Amino acid changes in a nanobody modelled against RuvC

The target was the bacterial crossover junction endodeoxyribonuclease RuvC: MTAPAELVLGIDPGTARTGYGLVQHTASGGLRMVAYGVIETEAGQPMGERLLRLESELEALLAEHRPAGAGVERLYFDRNVSSALTVGQARGVVLLMLARHAIPMTEYTPREVKQAVVGYGGADKKQMQAMVRLLLEMDHEPRPDDAADALAIAICHAHASRTRQRLQEAG

The starting nanobody, numbered sequentially along its chain, was: QVQLQESGGGLVQPGGSLRLSCAASGSILRIYPIGWYRQPPGKQREWVATIAVSGNTLYADSVKGRFAISRDNAKNTVYLQMNDLKPEDTAVYYCNAPLFKGGSWGQGTQVTVSS

Co-folded model of the target and the binder:
Amino acid sequence: MTAPAELVLGIDPGTARTGYGLVQHTASGGLRMVAYGVIETEAGQPMGERLLRLESELEALLAEHRPAGAGVERLYFDRNVSSALTVGQARGVVLLMLARHAIPMTEYTPREVKQAVVGYGGADKKQMQAMVRLLLEMDHEPRPDDAADALAIAICHAHASRTRQRLQEAG
Amino acid sequence: QVQLQESGGGLVQPGGSLRLSCAASGSILRIYPIGWYRQPPGKQREWVATIAVSGNTLYADSVKGRFAISRDNAKNTVYLQMNDLKPEDTAVYYCNAPLFKGGSWGQGTQVTVSS
């Protein structure tokens, strides 16, 4: 008896914009998009208030959907110092919230996500978005970019656990 | 452990056609999207085409209208039909399921387009 379809969360952290995507395995073995979007905060607010807004929105999201696992983008160091620090603050909130809800998580670099989704670590943004649309059978490529990136992370993570399970059962 | 095996390459003149085969073991074709990739001489491997589990397809711009990817579930095989071949299509062609973490790249199949 196959377990109920697993819901998986992908998150692309940022203080101004945090992308999220929720995907689920279908009975036929593919994936479908359940929800996606961007959590936005106002640039003029104190950072503590922005992080509280992020926490509040994440709480609502996690309480509603209760994903079984999450993929999170690992901080990439090719940014200036102030951008890296603010992304790190948002990422800390994301990790805290996942831990609070006992949701296991895996981190992925952008190259790892590209390699998994397209098969090519150097895939450009258009290739990634077209592939996300194809794999999730969406009518249009996802927008905005942060949400599309989060869906790509979700796809990557959803197949990681599915691969191990399917090989063990088939094997 | 062999999961996907390429075949069907060869030498062909410009404008000619070849059909590549990607034979799978187990249920991998029913679970994962399958892509074709190629490595031209002296260049990095690049993506060519993908067929999703649903049967929907996506192509790199360089091959749209000339190449067609398809799947035959009864034969557990994915095909790449290559038409109107050009010298720049010369490469070792690979099939792969990149979302399948237990797999690896095969040896590939050589396609050479030359007068």

All structures and effects described here were predicted by computer, and none was confirmed by experiment.

The first mutant changed proline 98 to arginine and leucine 99 to valine in the nanobody's CDR3. Pro98 had rested on target Gly119, and Leu99 on target Ala116, Ile155 and His159. The mutant underperformed the starting design in silico. No reliable binding mode emerged, so the added charge and the shorter side chain could not be assessed separately.

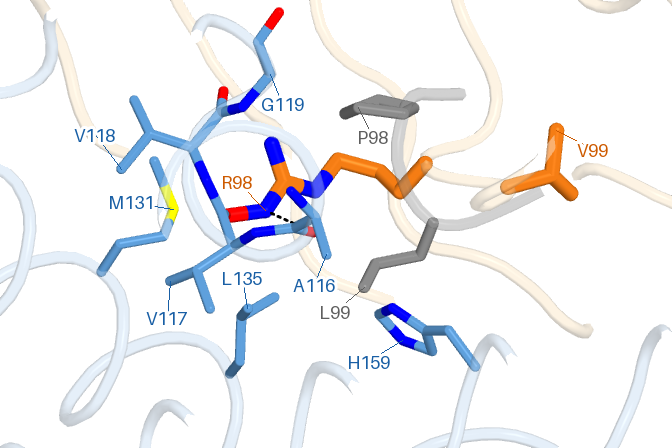
Proline 98 to arginine and leucine 99 to valine near target Ala116, Gly119 and His159, with old side chains gray, new ones orange and target residues blue. Dashes in these pictures mark polar contacts in a single prediction; the text goes by what most predictions agree on, which may be fewer bonds.

Proline 98 to leucine, made alone, replaced the ring lying against target Gly119. Predicted affinity was essentially unchanged. Leu98 only grazed target residues 115 to 119 and His159. Nanobody Leu99 left target Ala116 and His159, while nanobody Phe100 gained target Tyr108, Cys156 and Ala160, suggesting an even exchange of contacts.

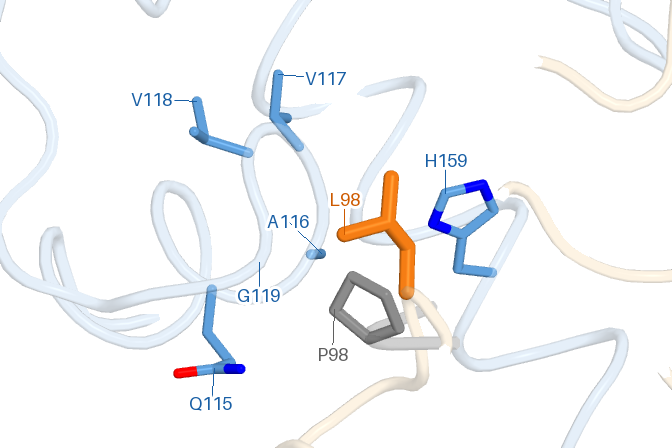
Proline 98 to leucine beside target Gln115 to Gly119 and His159.

In CDR2, asparagine 56 to tyrosine was combined with leucine 58 to isoleucine. Asn56 had skimmed target Leu134, and Leu58 had packed against the helical target residues Ala130 and Met131. This mutant underperformed by a wide margin in silico. It could not be placed on the target with confidence, and either change could have been responsible.

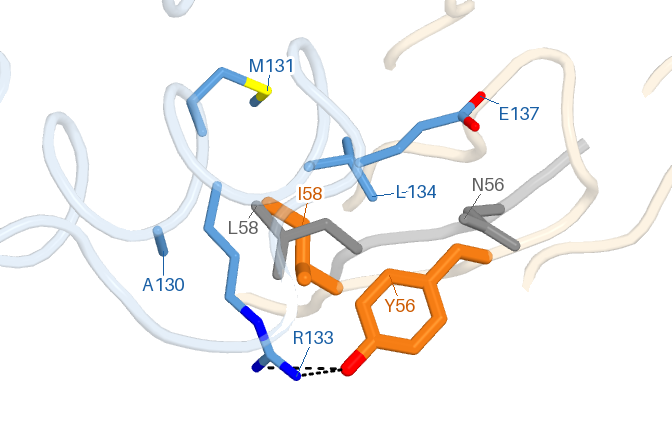
Asparagine 56 to tyrosine and leucine 58 to isoleucine near target Ala130, Met131 and Leu134.

Leucine 58 to alanine shortened the side chain that covered target Ala130 and Met131. The change was expected to reduce affinity. Ala58 touched target Leu134 instead, and a methyl group was probably too small to bury the same hydrophobic surface.

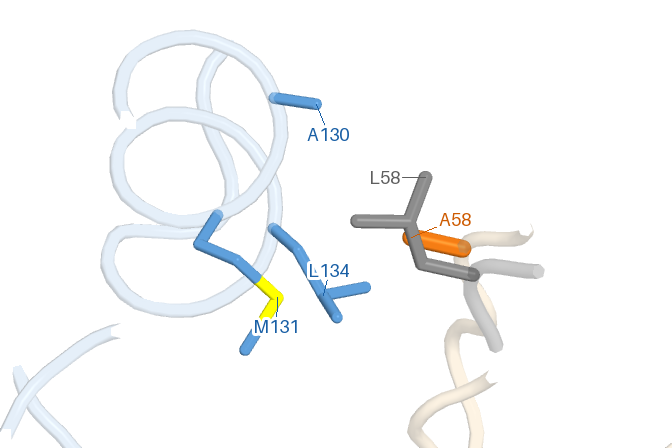
Leucine 58 to alanine beside target Ala130, Met131 and Leu134.

Phenylalanine 100 to glycine removed a CDR3 ring that had no consistent contact with the target. The mutant performed on a par with the starting design in silico. Gly100 lay marginally against target Ala160, and nanobody Pro98 and Leu99 lost contacts. Apparently in compensation, nanobody Pro33 reached target His159, Val53 reached target Gly30, and Lys101 hydrogen-bonded to the backbone of target Glu107.

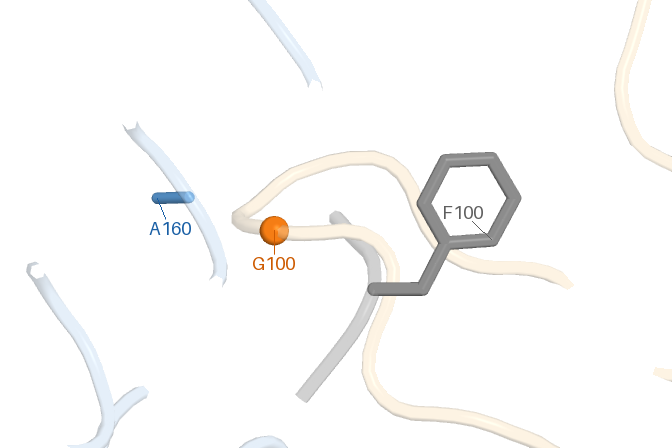
Phenylalanine 100 to glycine near target Ala160, with the old binder overlaid on the new pose.

Another CDR2 mutant changed threonine 50 to isoleucine and valine 53 to tryptophan. Thr50 had sat against target Met131 and Leu134, whereas Val53 had only brushed target Ser28. A large reduction in affinity was expected. The complex could not be modelled reliably; both residues were bulkier, but crowding remained only a possibility.

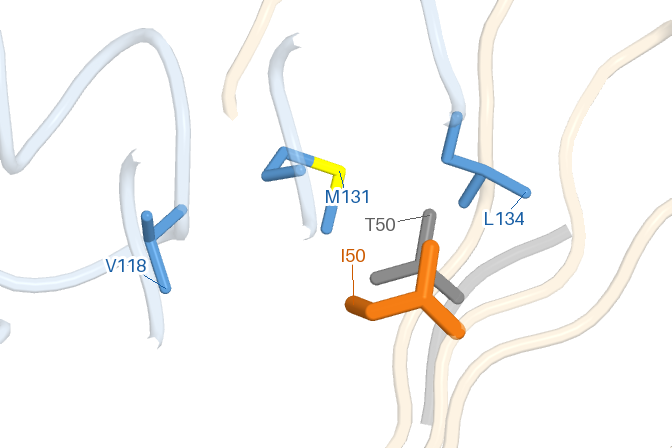
Threonine 50 to isoleucine near target Val118, Met131 and Leu134.

Proline 98 to leucine was next paired with leucine 99 to phenylalanine, altering the CDR3 residues on target Gly119 and on target Ala116, Ile155 and His159. In silico, the pair made little difference. Leu98 met target Val118. Phe99 kept the leucine's partners, added target Val117 and Leu135, and formed a backbone hydrogen bond to target Thr163, while nanobody Ser54 left target Glu137. The site seemed to accommodate a ring without rewarding the broader contact.

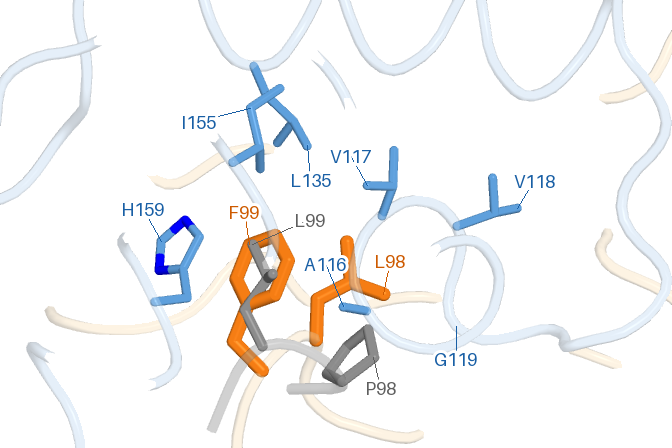
Proline 98 to leucine and leucine 99 to phenylalanine near target Val118, Leu135, Ile155 and His159.

Leucine 58 to valine put a shorter, branched side chain at the CDR2 contact with target Ala130 and Met131. It underperformed in silico. Val58 packed against target Met131 and Leu134 but, like alanine, missed Ala130, which suggested that leucine's reach mattered as well as its hydrophobicity.

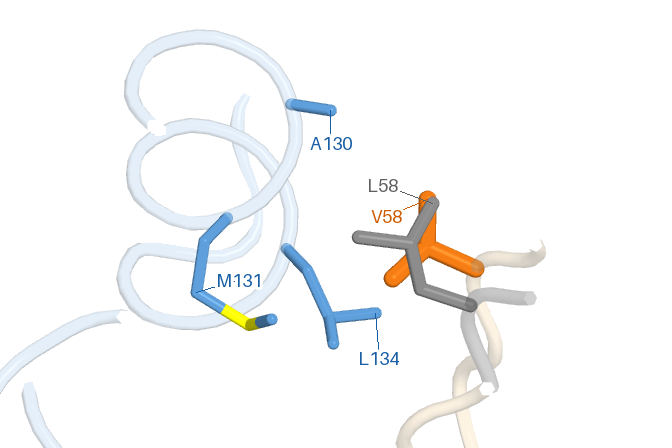
Leucine 58 to valine beside target Ala130, Met131 and Leu134.

Proline 98 to aspartate introduced a negative charge at the CDR3 contact with target Gly119. Affinity was expected to fall. The nanobody shifted, with Asp98 hydrogen-bonding to target Thr163 and nanobody Tyr32 to target Arg166. Because leucine had been tolerated here, the original position probably suited a nonpolar residue better than a charged one.

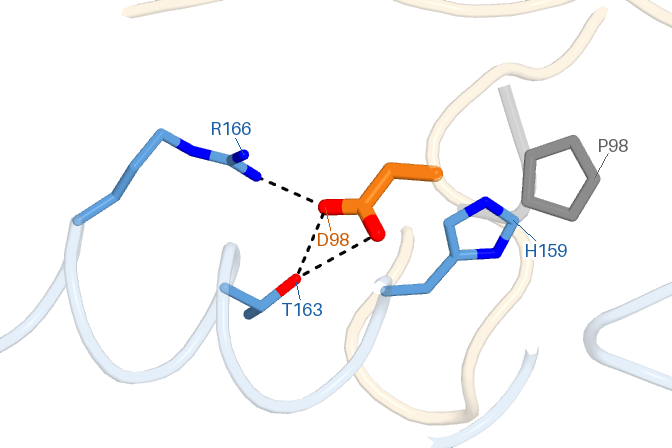
Proline 98 to aspartate near target His159, Thr163 and Arg166, with the old binder overlaid on the new pose.

Proline 33 to threonine in CDR1 was made together with leucine 58 to aspartate. Pro33 had contacted target Leu135, and Leu58 target Ala130 and Met131. The mutant severely underperformed in silico. No dependable complex was obtained. Burying a carboxylate against a hydrophobic helix would plausibly be costly, although Thr33 may also have contributed.

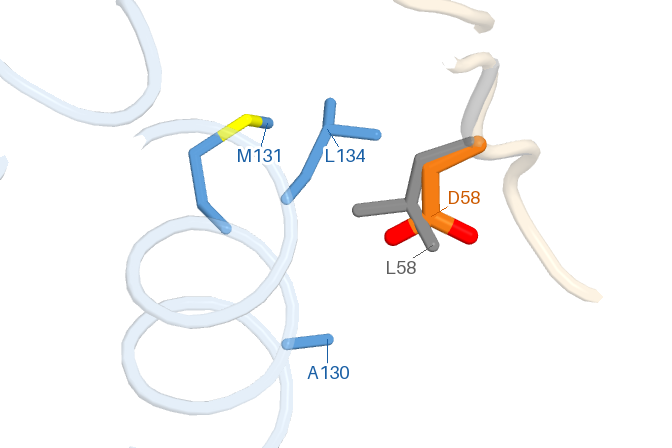
Leucine 58 to aspartate near target Ala130, Met131 and Leu134, with the mutant overlaid on the earlier pose.

Alanine 52 to isoleucine and valine 53 to tyrosine enlarged adjacent CDR2 residues. Ala52 had touched target Leu134, and Val53 had scarcely reached target Ser28. The mutant outperformed the starting design in silico and became the best design so far. Ile52 spanned target Leu134 and Glu137, while Tyr53 hydrogen-bonded to target Ser28 and lay against it and Gly30. Nanobody Ser54 now hydrogen-bonded to target Glu137, and Leu99 gained target Leu135. Fuller packing and new polar contacts probably helped, though neither change was tested alone.

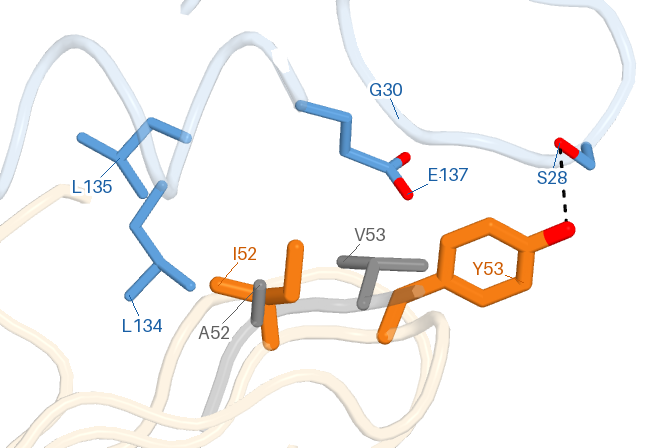
Alanine 52 to isoleucine and valine 53 to tyrosine near target Ser28, Gly30, Leu134 and Glu137.

On that background, leucine 58 to isoleucine was combined with leucine 99 to tyrosine. Leu58 had covered target Ala130, Met131 and Leu134, and Leu99 target Ala116, Leu135, Ile155 and His159. The changes were expected to reduce affinity sharply. Ile58 kept the same partners. Tyr99 lost target Ile155 but hydrogen-bonded to the backbone of target Ala116 and Val117 and, through its own backbone, to target Thr163. Nanobody Tyr32 left target His159, and Tyr37 stopped packing on target Val118. These losses may have outweighed the new bonds, but the contacts did not clearly explain so large a drop.

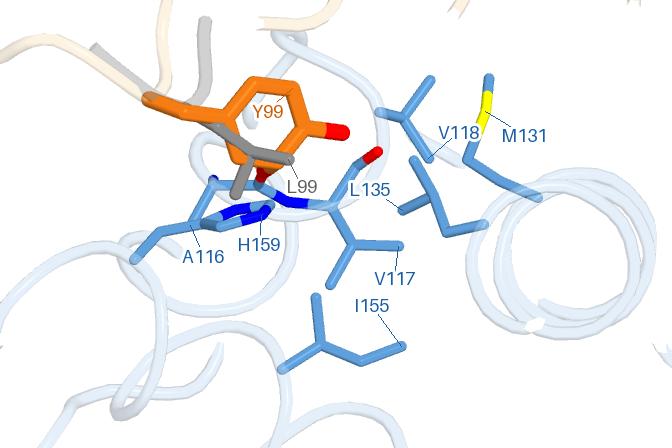
Leucine 99 to tyrosine near target Ala116, Val117, Leu135, Ile155 and His159.

Isoleucine 52 to tryptophan and asparagine 56 to tyrosine brought aromatic rings into CDR2. Ile52 had packed against target Leu134 and Glu137, which Asn56 touched only lightly. In silico, the mutant fell far below the best design so far. Its placement was uncertain, as with the earlier Tyr56 mutant, so a ring at position 56 was a suspect, though never isolated.

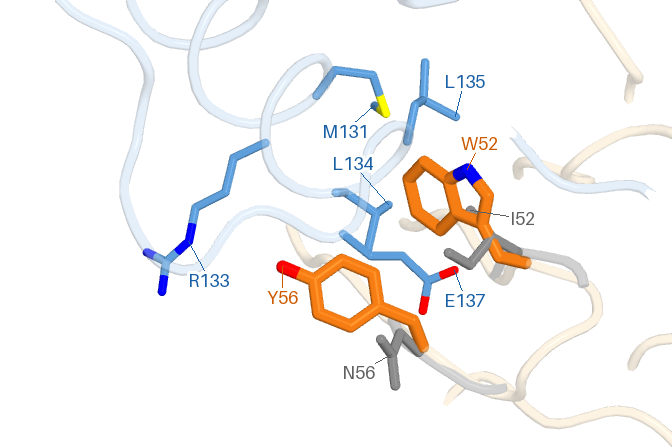
Isoleucine 52 to tryptophan and asparagine 56 to tyrosine near target Leu134 and Glu137, with the mutant overlaid on the earlier pose.

In CDR1, tyrosine 32 to phenylalanine was paired with proline 33 to alanine. Tyr32 had leaned on target His159, and Pro33 on target Leu135. The pair was expected to enhance affinity and was carried forward in the best design so far. Phe32 settled against target Gly30 and Leu135, which Ala33 only grazed. Nanobody Leu99 lost target Ile155, and nanobody Arg30 came near the like-charged target Arg166. Removing the hydroxyl and shrinking the neighbor may together have let the ring occupy a more favorable nonpolar site.

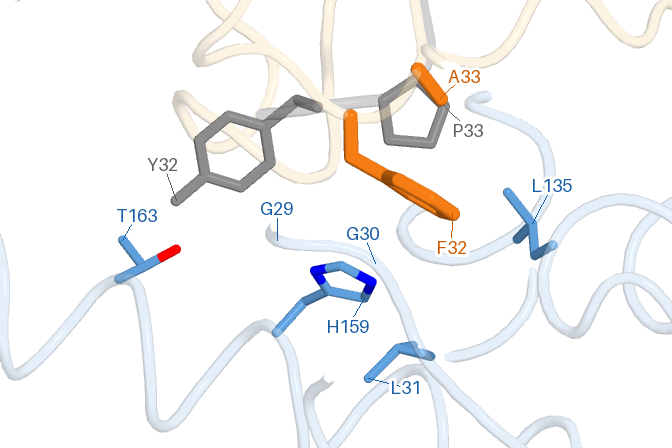
Tyrosine 32 to phenylalanine and proline 33 to alanine near target Gly30, Leu135 and His159.

Phenylalanine 32 to methionine exchanged the ring on target Gly30 and Leu135 for a flexible chain. The mutant roughly matched the best design so far in silico, and Phe32 was retained. Met32 kept those partners and added target Leu31, while nanobody Tyr53 touched target Gly30. Hydrophobic bulk therefore seemed more important here than aromaticity.

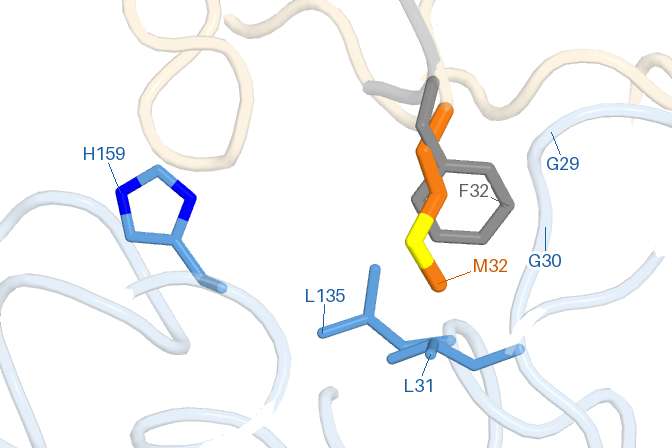
Phenylalanine 32 to methionine beside target Gly30, Leu31 and Leu135.

Tyrosine 53 to asparagine replaced a CDR2 residue that had packed on target Ser28 and hydrogen-bonded to it and to target Glu137. This mutant outperformed in silico and became the best design so far. Asn53 hydrogen-bonded to the backbone of target Ser28, and nanobody Arg30 was no longer close to target Arg166. A compact amide may have fitted the target loop better, and relief of charge repulsion may also have helped.

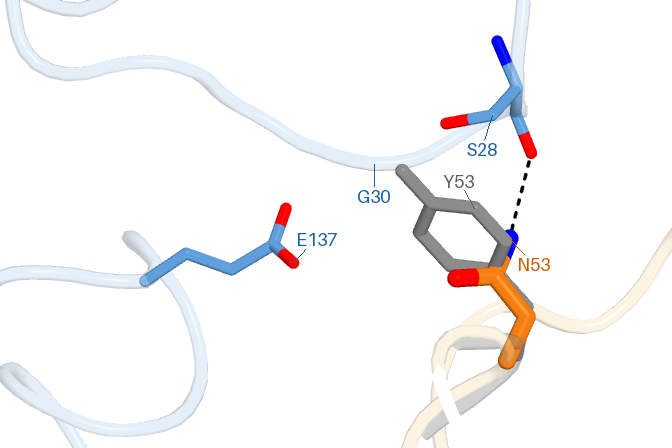
Tyrosine 53 to asparagine near target Ser28, Gly30 and Glu137.

Leucine 99 to asparagine altered the CDR3 residue that packed against target Leu135 and His159 and formed a backbone hydrogen bond to the latter. No appreciable effect on affinity was expected, and Leu99 was kept. Asn99 instead made a backbone-to-backbone hydrogen bond with target Ala116, which perhaps offset the lost packing.

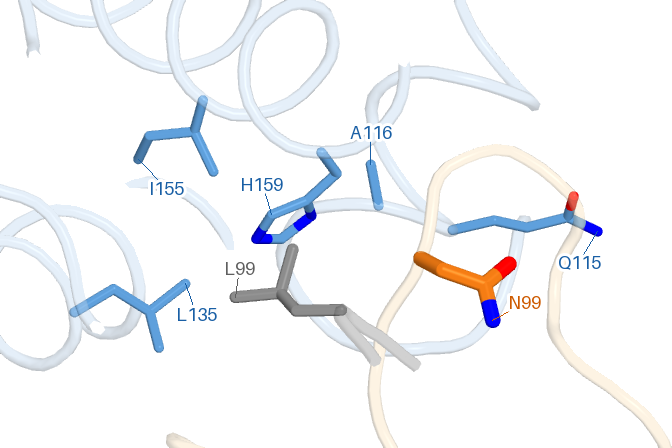
Leucine 99 to asparagine near target Ala116, Leu135 and His159.

The best design overall carried tyrosine 32 to phenylalanine, proline 33 to alanine, alanine 52 to isoleucine and valine 53 to asparagine. It greatly outperformed the starting design in silico, and its interface was predicted with confidence.

Its sequence was: QVQLQESGGGLVQPGGSLRLSCAASGSILRIFAIGWYRQPPGKQREWVATIINSGNTLYADSVKGRFAISRDNAKNTVYLQMNDLKPEDTAVYYCNAPLFKGGSWGQGTQVTVSS

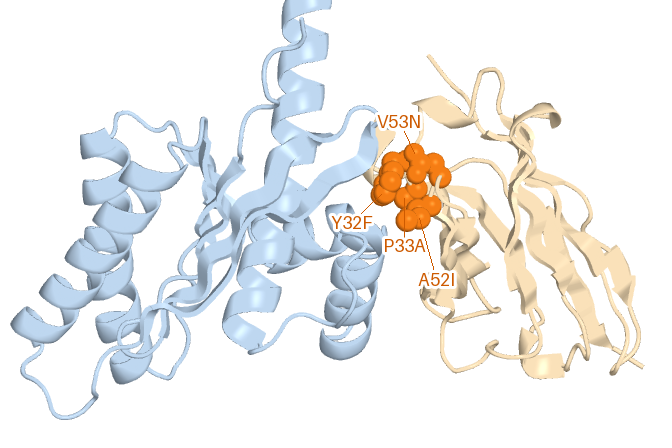
The final complex, with the target pale blue, the nanobody pale orange and side chains differing from the start as orange spheres.

Overall, the predictions favored close, largely hydrophobic coverage of target Ala130, Met131, Leu134 and Leu135. Nanobody position 58 did best with leucine, alongside Thr50 and Ile52, and position 32 suited phenylalanine or methionine next to Ala33. The framework residues, never varied, completed this surface: Trp47 lay on target Val118, Gln127 and Met131, and Tyr37 hydrogen-bonded to the backbone of target Val118. At the edge, the predictions favored small polar residues, with nanobody Asn53 bonding to target Ser28 and Ser54 to target Glu137. CDR3 was more permissive, accepting proline or leucine at 98, leucine or asparagine at 99 (or phenylalanine beside Leu98), and glycine at 100, all without gain.

The predictions argued against shortening Leu58 or placing aspartate at 98. With less certainty, because these changes came in pairs, they also disfavored arginine at 98, valine or tyrosine at 99, threonine at 33, isoleucine at 50, isoleucine or aspartate at 58, tryptophan at 52 or 53, and tyrosine at 56.